# A minibinder against a Bacteroidota C40 family peptidase

The target was a C40 family peptidase from Bacteroidota.

Target sequence: MLNHRLLTFLESWYGTRYRYGGIDSTGIDCSAFVQSFLVTLYGVMLPRTSQEQFTQCRKIKKSALQEGDLVFFRTQRKKAVSHVGVYLRNNKFAHASTSSGVMISDLDESYYSARFAGAGRYRMENESSR

Starting binder sequence: SLIEAFLSGDPREFRRAARRALRNPRGDSARRFMALKWLAALEGGRYARSLERLMRRLRPRYTTPEERRLFREDLRILRAARR

All structures and binding effects described here were computed, and none was measured.

## Helices 1 and 3 and the loop after helix 4

The first mutant was p.Ile3His + p.Trp38Arg. Binder Ile3, in helix 1, lay against target Leu7, Leu10, Glu11, Tyr14 and Ile104, while Trp38, in helix 3, rested on target Asp106 and Glu109. With these swaps in place, predicted binding was far weaker than for the parent sequence, the best design so far. No reliable bound arrangement emerged. Polar histidine probably suited the largely hydrophobic pocket poorly, although losing the tryptophan could also have mattered.

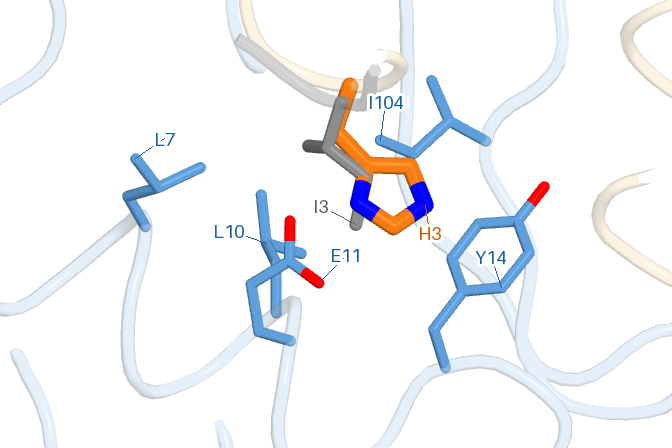
The p.Ile3His swap beside target Leu7, Leu10, Glu11, Tyr14 and Ile104, with the old side chain gray, the new one orange and target residues blue. Only one of the repeated predictions is pictured each time, with dashes for its possible hydrogen bonds; the text counts only contacts that most of the models share.

In p.Ala30Val + p.Tyr62Arg + p.Glu66Arg, the original residues touched target Tyr14 from helix 3, Ser99 from a loop and Gln76 from helix 5, respectively. The computed verdict was severe impairment. The binder could not be placed with confidence. Two added positive charges may have been unwelcome on a target surface bearing several arginines.

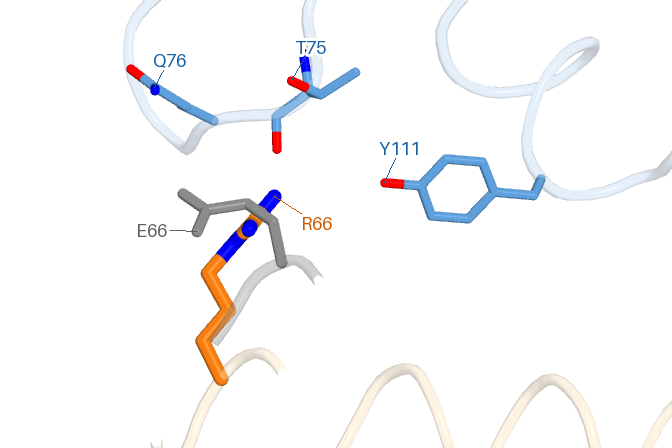
The p.Glu66Arg swap near target Thr75, Gln76 and Tyr111, with the mutant laid onto the parent's pose.

Next came p.Lys37Glu + p.Arg61His + p.Tyr62Ser. Binder Lys37 formed a salt bridge with target Glu109, Arg61 in helix 4 sat near the like-charged target Arg17, and Tyr62 touched target Ser99. The bottom line was much poorer predicted binding. With no dependable pose to inspect, one plausible cause was the charge reversal at 37, which would turn attraction to target Glu109 into repulsion.

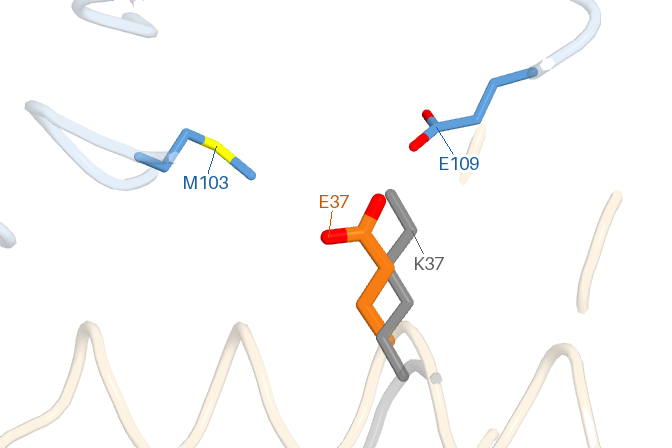
The p.Lys37Glu swap with target Met103 and Glu109.

The mutant p.Leu7Glu + p.Arg61Tyr + p.Glu66Arg altered the binder's contacts near target Arg17 and Gln76, along with binder Leu7. That leucine nestled among target Leu2, Leu88, Arg89, Lys92 and Ile104 and made a backbone hydrogen bond to target Asn90. Judged against the parent sequence, the modelled hold was far looser. Again the placement was uncertain. Burying a carboxylate among hydrocarbon groups is costly, which made position 7 a reasonable suspect.

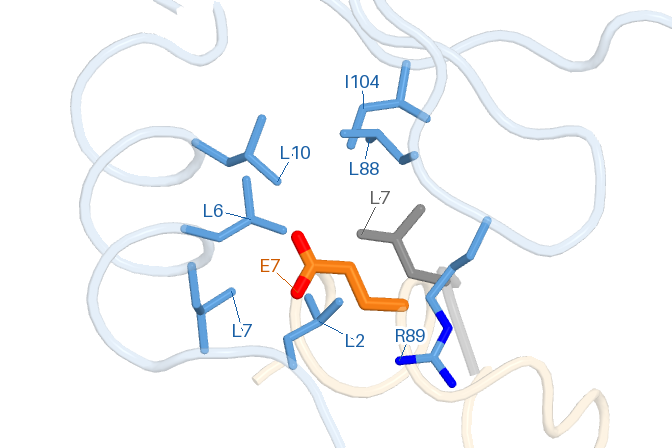
The p.Leu7Glu swap among target Leu2, Leu7, Leu10, Leu88, Arg89 and Ile104, with the mutant laid onto the parent's pose.

## Helices 3 and 5 and the target's tyrosines

In p.Met34Leu + p.Leu70Tyr + p.Glu73Asp, the outgoing methionine lay on target Tyr14, and both helix 5 residues lay on target Tyr111. The calculation suggested that the trio strengthened binding. Binder Leu34 kept the Tyr14 contact, Tyr70 reached both target Tyr111 and Tyr112, and Asp73 only grazed target Ser110. Binder Glu67 stopped packing against target Thr98. The broader aromatic contact at 70 was an appealing explanation, though no swap was tested alone. All three entered the parent sequence.

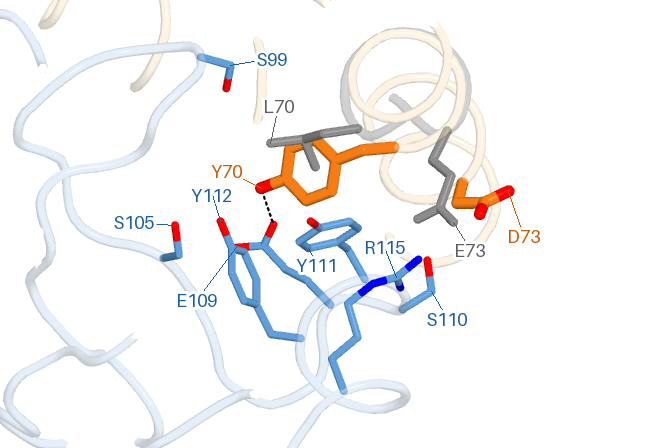
The p.Leu70Tyr and p.Glu73Asp swaps near target Glu109, Ser110, Tyr111 and Tyr112.

Then came p.Phe33His + p.Lys37Pro + p.Ile77Leu. Binder Phe33 touched target Met103, Lys37 paired with target Glu109, and Ile77 had no lasting contact. With these swaps, binding was predicted to be far weaker than the parent's. The binder adopted a different pose, in which His33 and Pro37 held nothing steadily and Leu77 met target Lys92 and Ile104. Proline removed the salt bridge and, lacking a backbone amide hydrogen, may also have distorted helix 3.

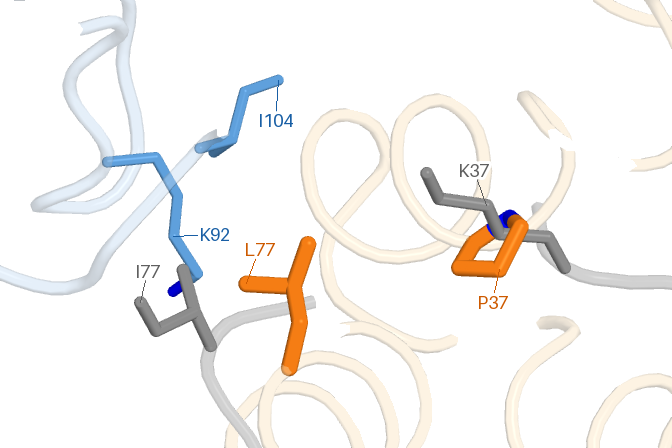
The p.Ile77Leu and p.Lys37Pro swaps with target Lys92 and Ile104, the old binder laid onto the new pose.

The mutant p.Glu4Ala + p.Glu67Asp + p.Ile77Glu replaced a residue touching target Leu7, one that hydrogen-bonded to target Thr98 and touched Ser99, and the unengaged isoleucine. The computed verdict was essentially no change. Binder Ala4 and Asp67 preserved the old contacts, and Glu77 added a hydrogen bond to target Ser110. Such a bond may gain little when water competes for both partners. The parent sequence was kept.

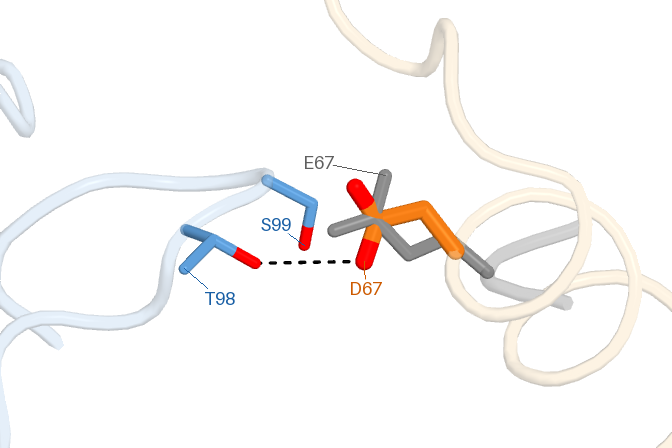
The p.Glu67Asp swap beside target Thr98 and Ser99.

In p.Leu34Phe + p.Tyr62Trp, larger side chains replaced those resting on target Tyr14 and Ser99. The predicted bottom line was much poorer binding. Binder Phe34 still touched Tyr14, and Ile3 gained contact with target Ile104, but Trp62 had no stable partner. The extra bulk may have fitted badly at either site.

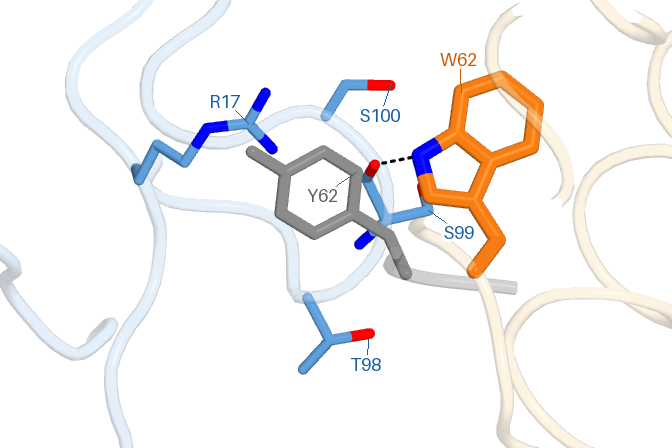
The p.Tyr62Trp swap near target Arg17, Thr98, Ser99 and Ser100.

## Helix 1 and the target surface around Ile104

The mutant p.Glu4Arg + p.Leu7Tyr + p.Tyr62Phe changed the residue on target Leu7, the leucine in the pocket lined by target Leu88 and Ile104, and the tyrosine on target Ser99. Against the parent sequence, its modelled hold was far looser. Binder Arg4 also reached target Leu2, Phe62 stayed on Ser99, and Glu67 regained packing on target Thr98. Binder Tyr7 picked up target Leu10 but lost Ile104, suggesting that a ring could not sit as leucine had.

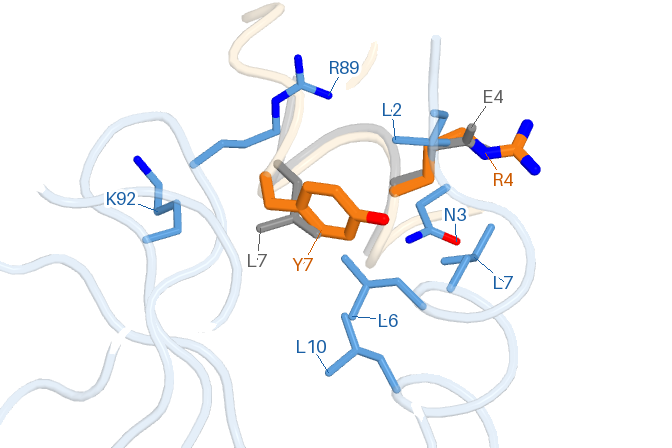
The p.Leu7Tyr and p.Glu4Arg swaps near target Leu2, Leu7, Leu10, Arg89 and Lys92.

In p.Phe6Tyr + p.Ala30Asp, the original phenylalanine lay against target Lys92 and Ile104, and the alanine against target Tyr14. The calculation indicated that the pair greatly weakened binding. It gave no trustworthy pose. Both swaps brought polar groups into nonpolar contacts, where shedding water could have been costly.

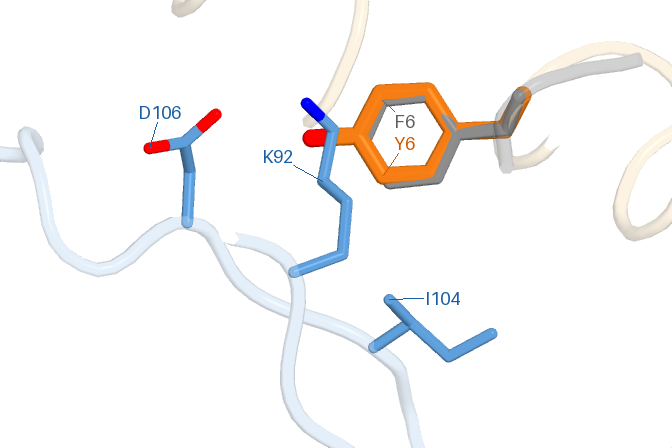
The p.Phe6Tyr swap with target Lys92, Ile104 and Asp106.

## Helix 5 and the target loops

The next mutant was p.Glu67Asp + p.Arg69Glu. Binder Glu67 engaged target Thr98 and Ser99, while Arg69 sat close to another positive charge, target Arg115. With these swaps in place, predicted binding was far stronger than for the parent sequence. Binder Glu69 formed salt bridges with target Arg77 and Arg115 and packed against Tyr111. Binder Asp67 kept its contacts and added packing on Thr98. Nearby, binder Glu66 gained hydrogen bonds to target Gln76 and Tyr111, although Asp73 now lay near the like-charged target Glu109.

Turning repulsion into attraction at 69 was the likeliest cause, since p.Glu67Asp had already appeared in a neutral mutant, albeit with other partners. Both swaps were carried forward.

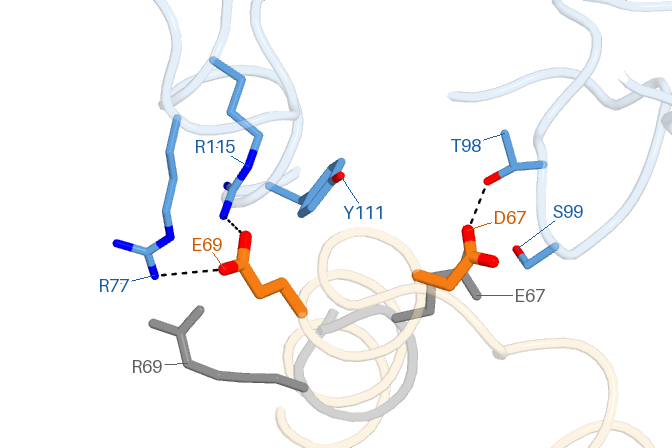
The p.Glu67Asp and p.Arg69Glu swaps with target Arg77, Thr98, Ser99, Tyr111 and Arg115.

## The contacts around target Tyr14

The pair p.Phe6Tyr + p.Ala30Asp was then tried on the new parent, again replacing the residues on target Lys92 and Ile104 and on target Tyr14. The computed verdict was impairment. This time a pose emerged: binder Tyr6 kept its neighbors, and Asp30 touched target Tyr14 and Gly15 and formed a salt bridge with Arg17. Binder Arg61 and Glu66 gained packing, but Trp38 lost target Asp106. The salt bridge perhaps failed to repay the cost of partly burying polar groups.

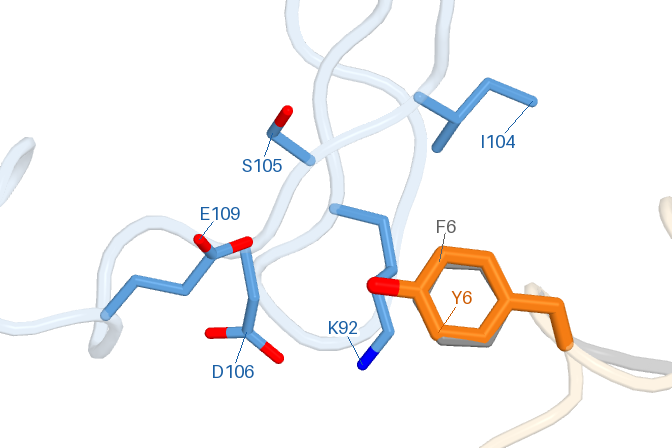
The p.Phe6Tyr swap near target Lys92, Ile104, Asp106 and Glu109.

The mutant p.Phe6Tyr + p.Ala30Asp + p.Ile77Glu combined those swaps with one at the still unengaged binder Ile77. The bottom line was poorer predicted binding. Binder Glu77 hydrogen-bonded to target Ser110, but Asp30 made no salt bridge, and both Glu69 and Asp73 lost interactions with target Tyr111. The extra hydrogen bond apparently could not rescue the pair.

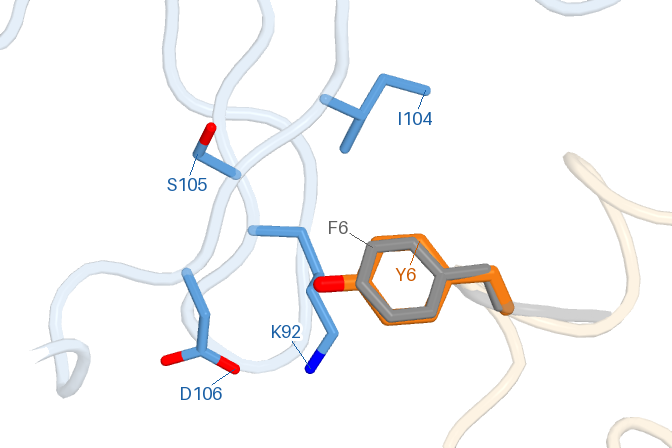
The p.Phe6Tyr swap beside target Lys92, Ile104, Ser105 and Asp106.

Three aromatic residues arrived in p.Ile3Phe + p.Glu66Tyr + p.Asp73Tyr. Binder Ile3 filled the pocket beside target Tyr14, Glu66 engaged target Thr75, Gln76 and Tyr111, and Asp73 touched target Ser110 and hydrogen-bonded to the Tyr111 backbone. Compared with the parent's, the modelled hold was far looser. Binder Phe3 lost target Leu7, Tyr66 lost the Gln76 bond, and Tyr73 touched only target Glu109. Binder Ser1 and Leu7 also lost contacts with target Glu11 and Ile104, respectively, so the rings may have unseated both helices.

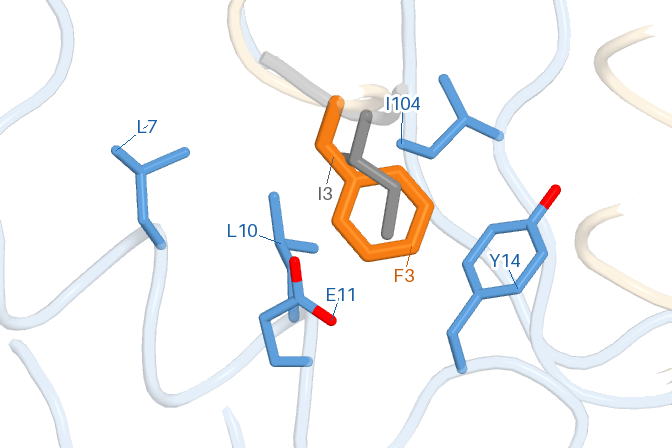
The p.Ile3Phe swap among target Leu7, Leu10, Glu11, Tyr14 and Ile104.

In p.Glu4Ala + p.Arg31Leu + p.Ile77Glu, binder Glu4 had touched target Leu7 and Ile77 had no steady partner. Binder Arg31 had lain on target Tyr14 while holding Glu11 through a salt bridge and a bond to its backbone. The prediction was that these swaps greatly weakened binding. Leu31 kept only the Tyr14 contact. Binder Ala4 retained its neighbor and Glu77 bonded to target Ser110, while Tyr70 and Asp73 each lost a hydrogen bond. Because the other two swaps had appeared together in the neutral mutant, losing the arginine was the probable cause.

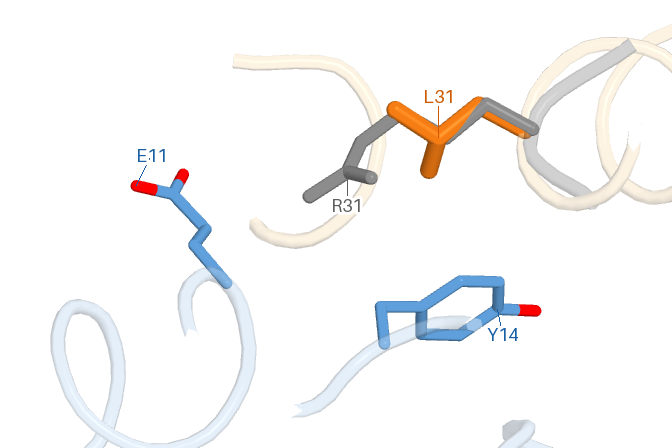
The p.Arg31Leu swap with target Glu11 and Tyr14.

## Helix 1 and contacts across the interface

The mutant p.Leu7Ala + p.Leu34Arg + p.Arg61Lys changed the binder's pocket-filling leucine, a residue that by now only brushed target Tyr14 and Ile104, and the arginine near target Arg17. With these in place, computed binding was far weaker than the parent's. No convincing complex formed. Alanine would have left the pocket underfilled, and Arg34 would have brought charge beside a hydrophobic patch.

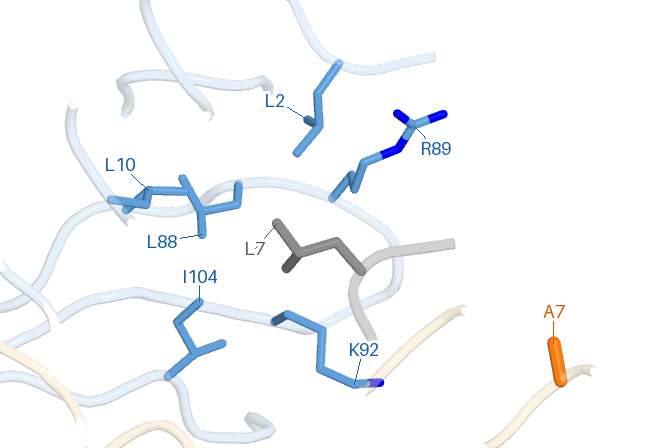
The p.Leu7Ala swap near target Leu2, Leu10, Leu88, Arg89, Lys92 and Ile104, with the mutant laid onto the parent's pose.

In p.Leu7Gln + p.Ala30Val + p.Trp38Met, the old residues occupied that same pocket, touched target Tyr14, and covered target Asp106 and Glu109, respectively. The predicted verdict was severe impairment. The binder's position was again unresolved. Glutamine approaches leucine in size but is polar, so it probably suited the pocket poorly, though the other swaps could have shared the blame.

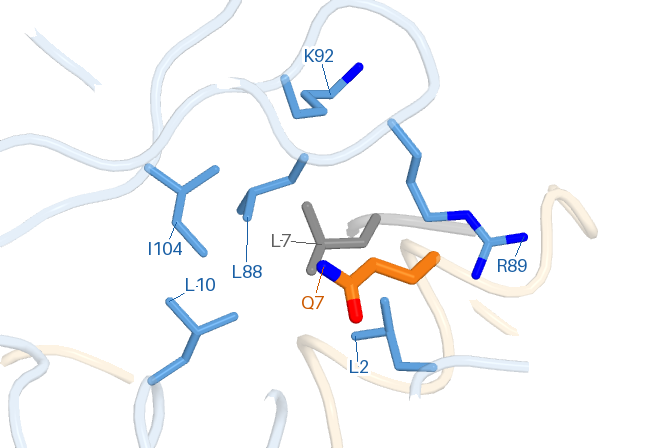
The p.Leu7Gln swap near target Leu2, Leu10, Leu88, Arg89, Lys92 and Ile104, with the mutant laid onto the parent's pose.

Next was p.Ile3Val + p.Glu69Arg + p.Tyr70Ala. Binder Ile3 sat in its hydrophobic pocket, Glu69 bridged target Arg77 and Arg115, and Tyr70 lay on target Tyr111 and Tyr112 while hydrogen-bonding to Glu109. The computed bottom line was poorer binding. Binder Val3 lost target Leu7 and Ile104, and Ala70 kept only Tyr111. Binder Arg69 bonded to the target Thr75 backbone but faced both arginines. Reduced packing and restored repulsion could each have contributed.

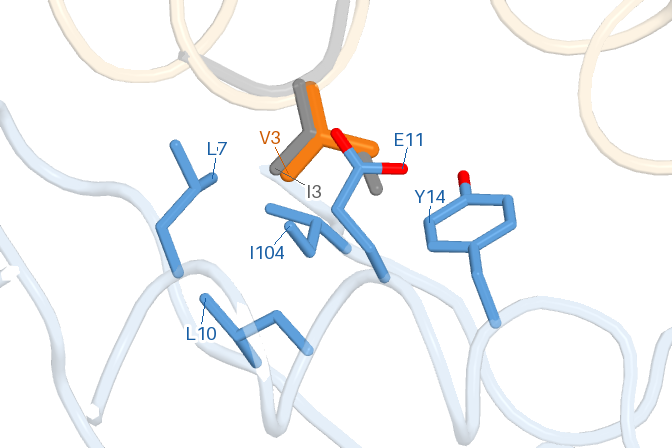
The p.Ile3Val swap among target Leu7, Leu10, Glu11, Tyr14 and Ile104.

In p.Glu4Ala + p.Thr63Ser, the glutamate had touched target Leu7, and the loop threonine had no lasting contact. Judged against the parent sequence, the predicted hold was looser. Neither position changed partners. Elsewhere, binder Tyr70 lost its hydrogen bond to target Glu109 and Glu66 gained packing on target Gln76. The contacts offered no clear explanation.

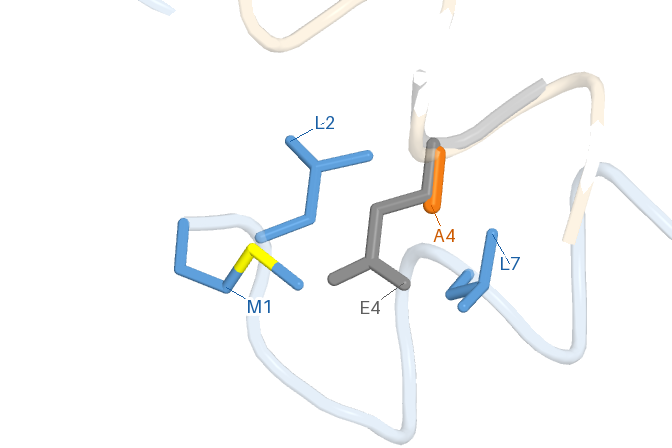
The p.Glu4Ala swap near target Met1, Leu2 and Leu7.

## The whole interface

The best design carried p.Met34Leu + p.Glu67Asp + p.Arg69Glu + p.Leu70Tyr + p.Glu73Asp. It was predicted to bind far better than the starting binder, with a confidently modelled interface.

Final binder sequence: SLIEAFLSGDPREFRRAARRALRNPRGDSARRFLALKWLAALEGGRYARSLERLMRRLRPRYTTPEDREYFRDDLRILRAARR

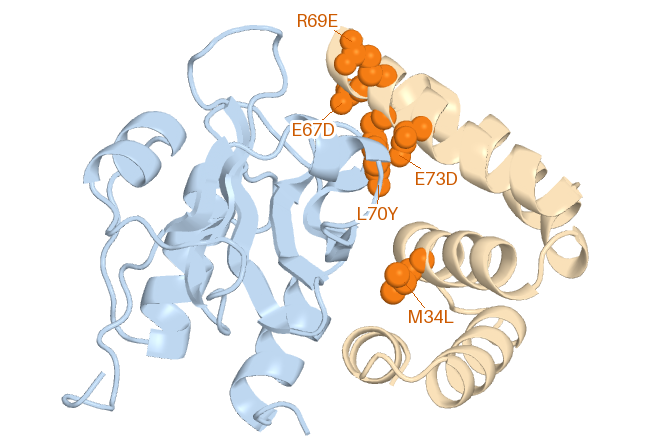
The final complex, with the target pale blue, the binder pale orange and the side chains that differ from the start as orange spheres.

The predictions favored a close hydrophobic fit around target Ile104 and Tyr14, supplied by binder Ile3, Phe6, Leu7 and a small Ala30. Mutants with larger, smaller or more polar residues at 3 or 7 all fared worse, though always alongside other swaps. Helix 3 appeared to need positive side chains at 31 and 37, facing target Glu11 and Glu109, and every mutant replacing binder Trp38 or Tyr62 also fell behind.

On helix 5, the predictions favored an acid at 69 between target Arg77 and Arg115, a tyrosine at 70 against target Tyr111 and Tyr112, and hydrogen-bonding acids at 66, 67 and 73. They argued against arginine at 66 or 69, proline in helix 3, added polarity at 6 and 30 together, and extra bulk where a smaller side chain already fitted.